# Nanobody variants against a metal-transporting ATPase

The target was the lead, cadmium, zinc and mercury transporting ATPase from Bacteroidota.

Target sequence: MKHSYKITGMSCNGCRTKVETTLNAISGVEAIVTLEPAVAQITMEKHIPTSQIQEALTKAGNYTIEMENSNDTINETMENPKEKSCCCNNKK

Starting nanobody (numbered sequentially, not by an antibody scheme): EVQLVESGGGLVQPGRSLTLSCAASGFTIANNRMGWYRQAPGKQRELVAAINRRLTLYADSVKGRFTISRDNAKNSIYLQMNSLRPEDTALYYCAADDLAIDEEYWGQGTQVTVSS

Computed backbone of the complex, before any changes:
């Protein structure tokens, strides 16, 4: 079953690639991540709690994931995400 | 070494169809995320469609009109573009993610022009 998740903290294609790689490394998960809009389409063989997915993303960087219908604390990282150091600007 | 070679672009009238091809060499596409991107003059490059092992994803602007597919035996991906519109005019790039090193590979691009 496919679920849609909102991702914050991605500011460039390099970040998108890192997030997508991280999500696909989770056992039983297949994901495609986009930058604009900043979402992940995720298929799970079994239900995986959003908190577990978040835990994996936290190891990869300052990325936040949540179900698209939830938006409790997206601005809680509060610093301007695009002002954080990242490999933006199509360096490749 | 990795190469992505796009083909199939051209000039077409609105409402017509065109099929783009991307042949990969130097790596196997079967386990890697592949995608089609486009860049119109003066605009940022945008994702058009992506495919990995089982998932496909499309930009909202092309959903229902474009179809991405993969042929692992030919190590190639395709983009079937139907009901083309002038706003689809862009340079279309094939891209691949190398999951092992968090790198992207890009083709040279193939021009699609939709004009009446």
């Amino acid at each position: 079953m496919k679920h849609s998740y909102k991702i914050t903290g991605m500011s460039c294609n390099g970040c998108r690639t890192k997030v997508e790689t991280t999500l696909n490394a989770i056992s039983g998960v297949e994901a495609i991540v986009t930058l604009e809009p900043a979402v992940a389409q995720i298929t799970m063989e079994k239900h995986i709690p959003t908190s577990q997915i978040q835990e994996a993303l936290t190891k990869a960087g300052n990325y936040t994931i949540e179900m698209e219908n939830s938006n409790d604390t997206i601005n809680e990282t509060m610093e301007n995400p695009k002002e954080k150091s990242c490999c933006c600007n199509n360096k490749k | 070494e990795v190469q992505l070679v796009e083909s199939g672009g051209g000039l077409v009238q609105p409402g017509r169809s065109l099929t783009l091809s991307c042949a990969a060499s130097g790596f196997t596409i079967a386990n890697n995320r592949m995608g089609w991107y486009r860049q119109a003059p003066g605009k940022q490059r945008e994702l058009v469609a992506a495919i990995n092992r089982r998932l496909t994803l499309y930009a909202d602007s092309v959903k229902g009109r474009f179809t991405i597919s993969r042929d692992n035996a030919k190590n190639s991906i395709y983009l079937q573009m139907n009901s083309l519109r002038p706003e689809d005019t862009a340079l279309y790039y094939c891209a691949a993610d190398d999951l092992a090193i968090d790198e992207e590979y890009w083709g040279q691009g193939t021009q699609v022009t939709v004009s009446s």

All structures and binding changes were computed predictions rather than measurements.

## 1. Asn52→His in CDR2

With Asn52→His in the binder, predicted binding went down. Neither this variant nor the starting design could be placed reliably on the target, so no contacts explained the drop. The start remained the working design.

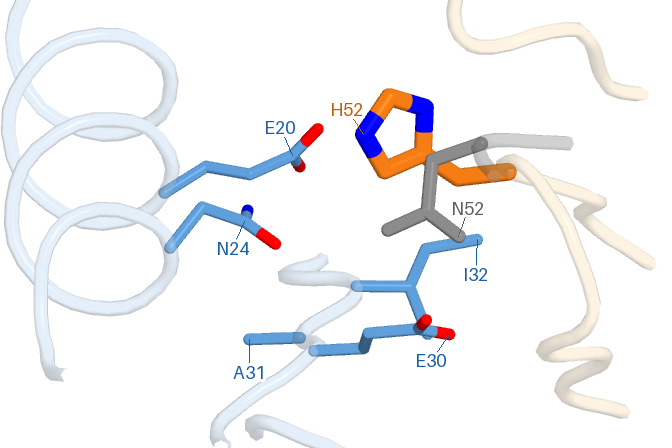
Binder Asn52→His with target Glu20, Asn24, Glu30, Ala31 and Ile32, showing the old side chain in gray, the new one in orange and target residues in blue. Dashes in these pictures mark polar contacts in a single prediction; a bond that most other predictions lack is treated as absent in the text.

## 2. Arg53→Tyr in CDR2

When Arg53→Tyr was introduced into the working design, modelled binding was weakened. A flexible, positive side chain had become a neutral aromatic one, but the binding geometry was too uncertain to show why that mattered. The binder kept Arg53.

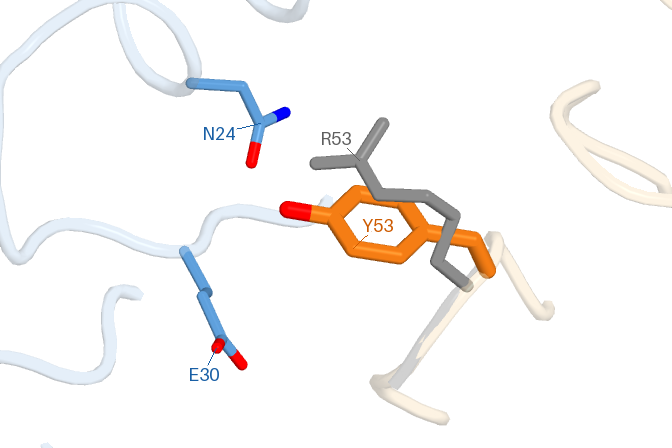
Arg53→Tyr with target Asn24 and Glu30, the old binder laid onto the new pose.

## 3. Glu103→Trp in CDR3

After Glu103→Trp, the interface was predicted to be less stable. This exchange of an acid for a bulky ring left the binder's placement unresolved, so the cause was unclear. The replacement was dropped.

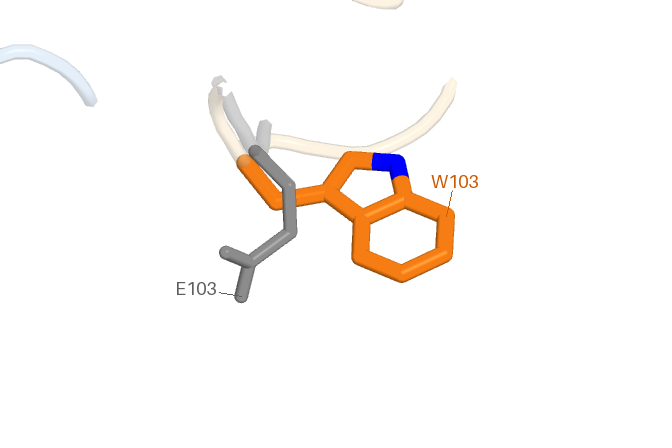
Glu103→Trp, with the old binder laid onto the new pose and no target residue close enough to draw.

## 4. Asn52→Lys in CDR2

Per the model, Asn52→Lys moved binding downward relative to the working design. Lysine added length and positive charge, but again there was no dependable structure to interpret. The binder retained Asn52.

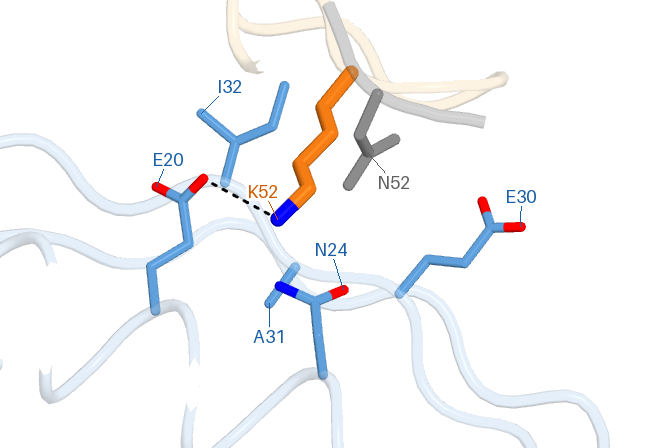
Asn52→Lys with target Glu20, Asn24, Glu30, Ala31 and Ile32.

## 5. Leu99→Tyr in CDR3

Once Leu99→Tyr was made, binding was expected to increase greatly over the working design. The binder now took up a well-defined pose, in which its Tyr99 hydrogen-bonded to Glu20 and Asn24 on a target helix and packed against both.

Leucine offers only a nonpolar surface, whereas tyrosine combines a broad ring with a hydroxyl that can donate and accept hydrogen bonds. That combination probably suited this polar patch. The variant became the working design.

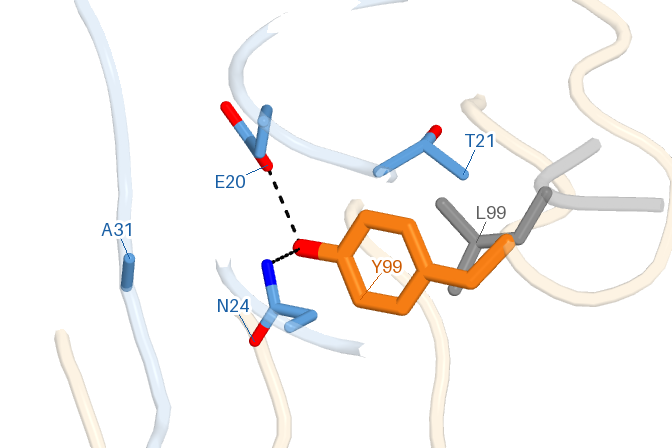
Leu99→Tyr with target Glu20, Thr21, Asn24 and Ala31.

## 6. Tyr99→Glu in CDR3

The Tyr99→Glu variant was predicted to bind less strongly. The hydrogen bonds from this position to target Glu20 and Asn24 disappeared. The new glutamate rested against target Thr17, with its negative charge near that of target Glu20.

The pose also shifted, creating some contacts, including a hydrogen bond from binder Asp97 to target Asn13, and removing two with target Glu30. Charge repulsion and the missing tyrosine contacts likely outweighed the gains. The binder kept Tyr99.

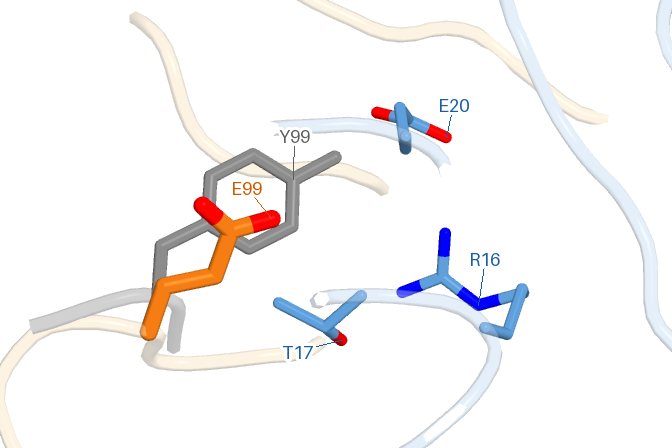
Tyr99→Glu with target Arg16, Thr17 and Glu20, the old binder laid onto the new pose.

## 7. Asn52→Met in CDR2

With Asn52→Met, computed binding went down. In the working design, the asparagine lay against Glu30 and Ile32 of a target strand and hydrogen-bonded to the backbone of Ala31 between them. Methionine preserved only the Ile32 contact.

Nearby, binder Arg53 lost a backbone hydrogen bond with target Glu30, while binder Leu55 gained one. A short amide seemed better matched to this strand than a longer, nonpolar chain, and the asparagine stayed.

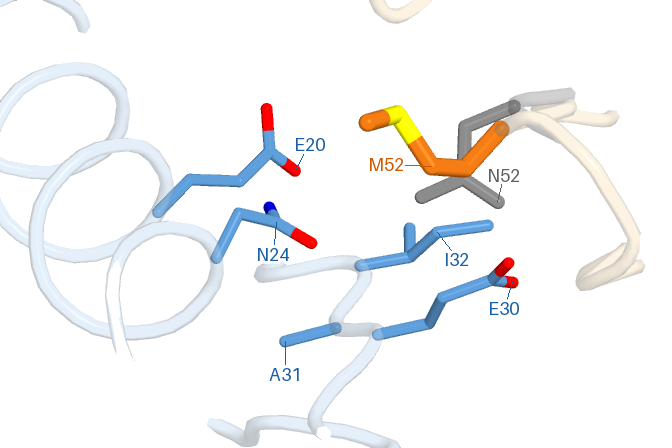
Asn52→Met with target Glu30, Ala31 and Ile32.

## 8. Tyr99→His in CDR3

When Tyr99→His was introduced, predicted binding was weakened. Histidine leaned on target Thr21 and reproduced none of tyrosine's contacts with target Glu20 and Asn24. Binder Asn52 picked up a hydrogen bond to target Asn24, but binder Arg53 lost its salt bridge to target Glu30.

Although polar and aromatic, histidine may have been too short to reach tyrosine's partners. The replacement was set aside.

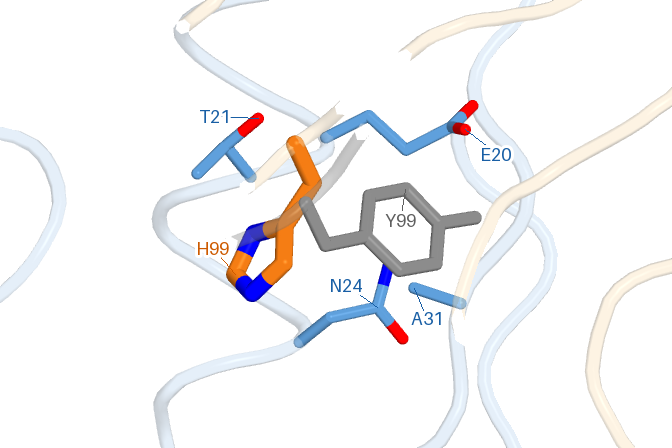
Tyr99→His with target Glu20, Thr21, Asn24 and Ala31.

## 9. Ile51→Gln in CDR2

The modelled interface after Ile51→Gln was about as stable as before. Both side chains only grazed target Ile32, although binder Ala50 lost its packing against that residue in the variant. Such a marginal role at the interface probably explained the tolerance for a polar residue. The working design kept Ile51.

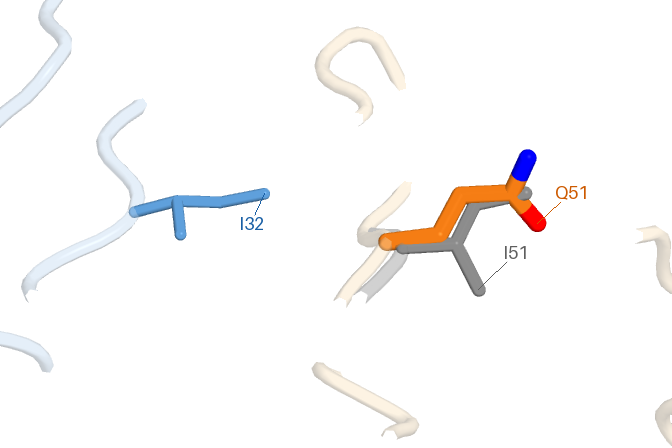
Ile51→Gln with target Ile32.

## 10. Glu104→Asp in CDR3

Per the model, Glu104→Asp moved binding neither clearly up nor down. Glutamate had made a hydrogen bond to target Asn13 and a salt bridge to target Arg16. Aspartate, one carbon shorter, held only the hydrogen bond, suggesting that this salt bridge added little. The working design was unchanged.

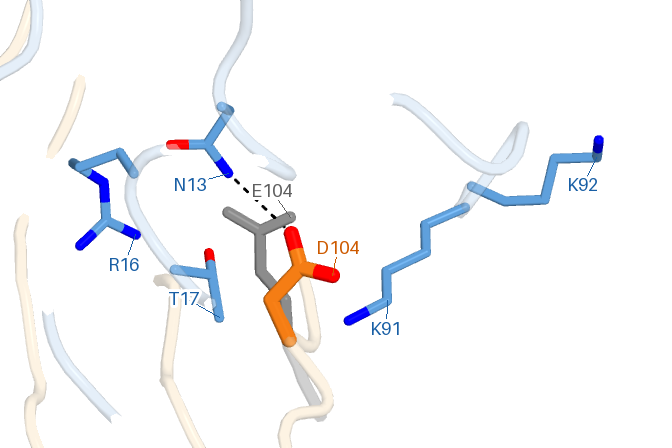
Glu104→Asp with target Asn13, Arg16 and Thr17.

## 11. Asn52→Arg in CDR2

Once Asn52→Arg was made, binding was expected to decrease sharply. Asparagine had fitted against target Glu30, Ala31 and Ile32, whereas the arginine variant could not be positioned with any certainty.

Histidine, lysine, methionine and arginine had all fared worse here despite their differing chemistry. All are larger than asparagine, so limited room was a plausible common cause. The binder again kept Asn52.

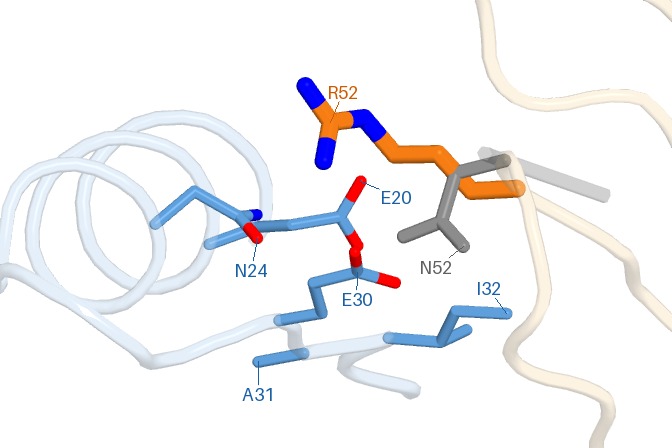
Asn52→Arg with target Glu20, Asn24, Glu30, Ala31 and Ile32.

## 12. Leu55→Asp in CDR2

The Leu55→Asp variant was predicted to bind less strongly. Leucine had covered target Glu30, Ala31, Ile32 and Thr43. Aspartate hydrogen-bonded to target Thr43, but gave up that packing and brought a negative charge close to target Glu30.

Binder Thr56 gained a backbone hydrogen bond with target Gln41, while binder Ala50, Asn52 and Arg53 each lost a contact. The new hydrogen bonds apparently could not offset the repulsion and lost packing, and the leucine stayed.

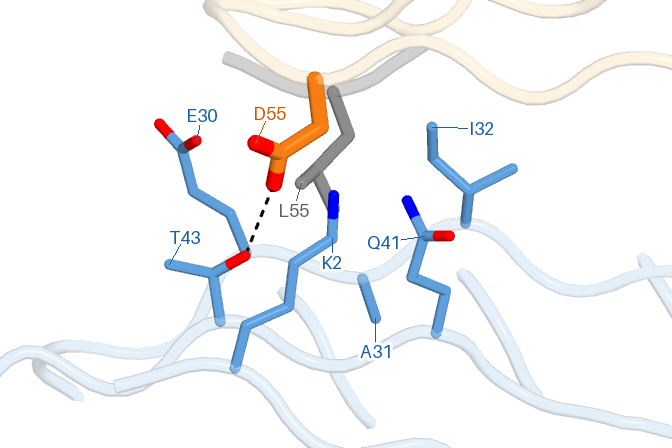
Leu55→Asp with target Glu30, Ala31, Ile32, Gln41 and Thr43.

## 13. Arg54→His in CDR2

With Arg54→His, predicted binding stayed roughly level. Histidine preserved arginine's packing and backbone hydrogen bond with target Glu30, and made a further hydrogen bond in place of the salt bridge.

Binder Arg53 also lost its salt bridge to target Glu30, and binder Asp102 its hydrogen bond to target Thr21. Positive charge at binder position 54 thus seemed dispensable while its other contacts survived. With no clear gain, the arginine was retained.

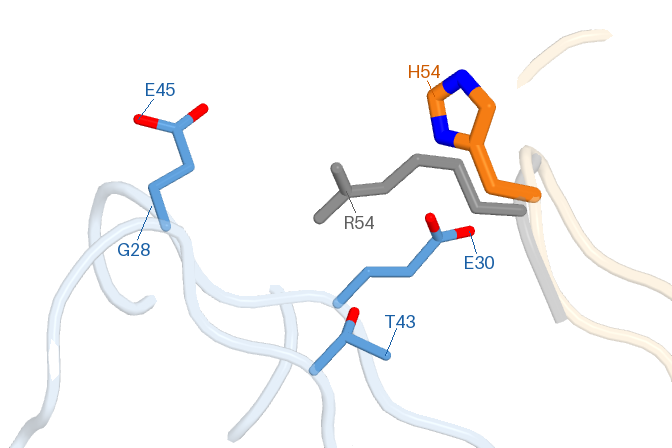
Arg54→His with target Gly28, Glu30, Thr43 and Glu45.

## 14. Tyr99→Phe in CDR3

When Tyr99→Phe was introduced, modelled binding was weakened. The ring packed against target Glu20 and Thr21, but the hydrogen bonds to target Glu20 and Asn24 were gone. Contacts elsewhere rearranged as they had with histidine at this position.

This replacement removed only the hydroxyl. Together with the leucine, glutamate and histidine results, it suggested that the site favored a hydrogen-bonding group at the tip of a long aromatic side chain. The binder kept Tyr99.

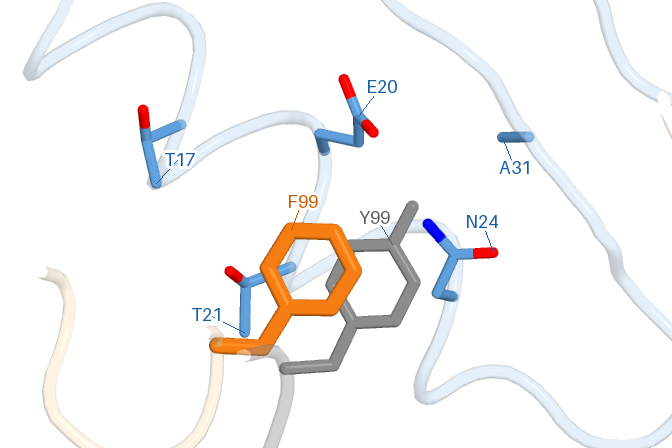
Tyr99→Phe with target Glu20, Thr21, Asn24 and Ala31.

## 15. Asp102→Trp in CDR3

After Asp102→Trp, the interface was predicted to be less stable. Aspartate had formed a salt bridge with target Lys18 and both packed against and hydrogen-bonded to target Thr21. Tryptophan merely brushed target Thr17 and Thr21, and binder Tyr99 lost its hydrogen bond to target Asn24.

The large ring evidently found too little packing to repay the lost polar contacts. The replacement was not carried forward.

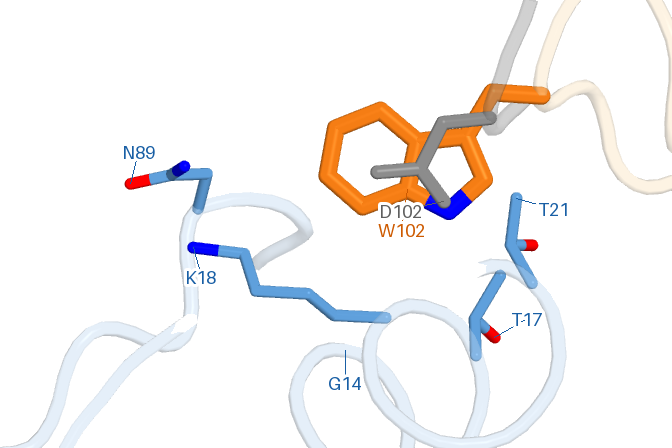
Asp102→Trp with target Thr17, Lys18 and Thr21.

## 16. Asp97→Leu in CDR3

Per the model, Asp97→Leu moved binding sharply upward. Aspartate had made a salt bridge with target Arg16, but also sat near the like charge of target Glu20. Leucine instead packed against target Thr17 and Glu20.

Elsewhere, binder Tyr99 gained a hydrogen bond to the backbone of target Ala31, binder Asp102 gained one to target Thr17, and binder Arg54 settled against target Thr43. Binder Arg33 lost its packing against target Arg16. Relief of repulsion and a closer fit probably outweighed the lost salt bridge, and the variant became the working design.

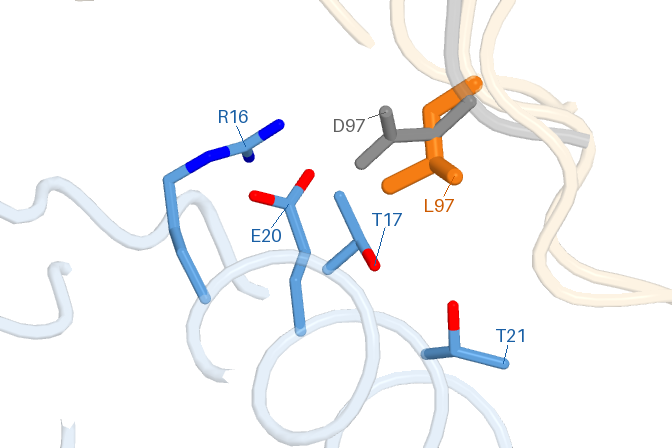
Asp97→Leu with target Arg16, Thr17, Glu20 and Thr21.

## The resulting design

The best design carried Leu99→Tyr and Asp97→Leu. It was predicted to bind far better than the start, with a confidently modelled interface.

Final sequence: EVQLVESGGGLVQPGRSLTLSCAASGFTIANNRMGWYRQAPGKQRELVAAINRRLTLYADSVKGRFTISRDNAKNSIYLQMNSLRPEDTALYYCAALDYAIDEEYWGQGTQVTVSS

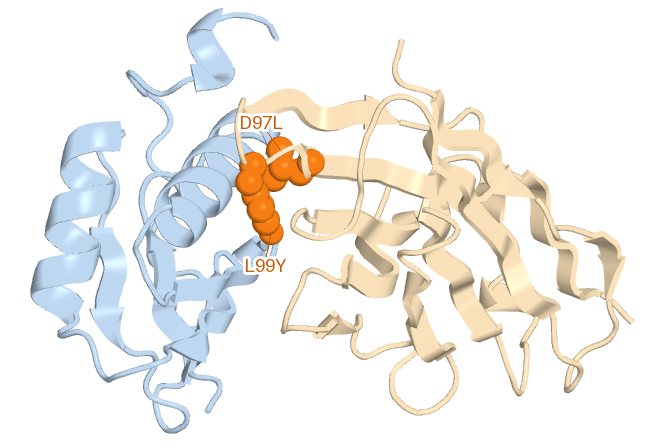
The whole final complex, with the target pale blue, the binder pale orange and the side chains from Asp97→Leu and Leu99→Tyr as orange spheres.

## What the predictions favored

Against the target's helix, the predictions favored tyrosine at binder position 99, supplying both ring and hydroxyl, and nonpolar leucine at 97. Small, polar aspartate was preferred to tryptophan at 102, while either acid served at 104. Binder Arg33 formed a salt bridge with target Glu20, but was never varied.

Against the target's strands, they favored compact asparagine at binder position 52 and hydrophobic leucine at 55. Arginine was preferred to tyrosine at 53, though this was tested only in the starting design. Position 54 accepted histidine, and the peripheral position 51 accepted glutamine. Binder Ala50 and Leu57, both untested, added packing around target Ile32.

The predictions argued against larger side chains at binder position 52, losing the hydroxyl at 99, and placing acids at 55, 97 or 99, where they approached target Glu30 or Glu20.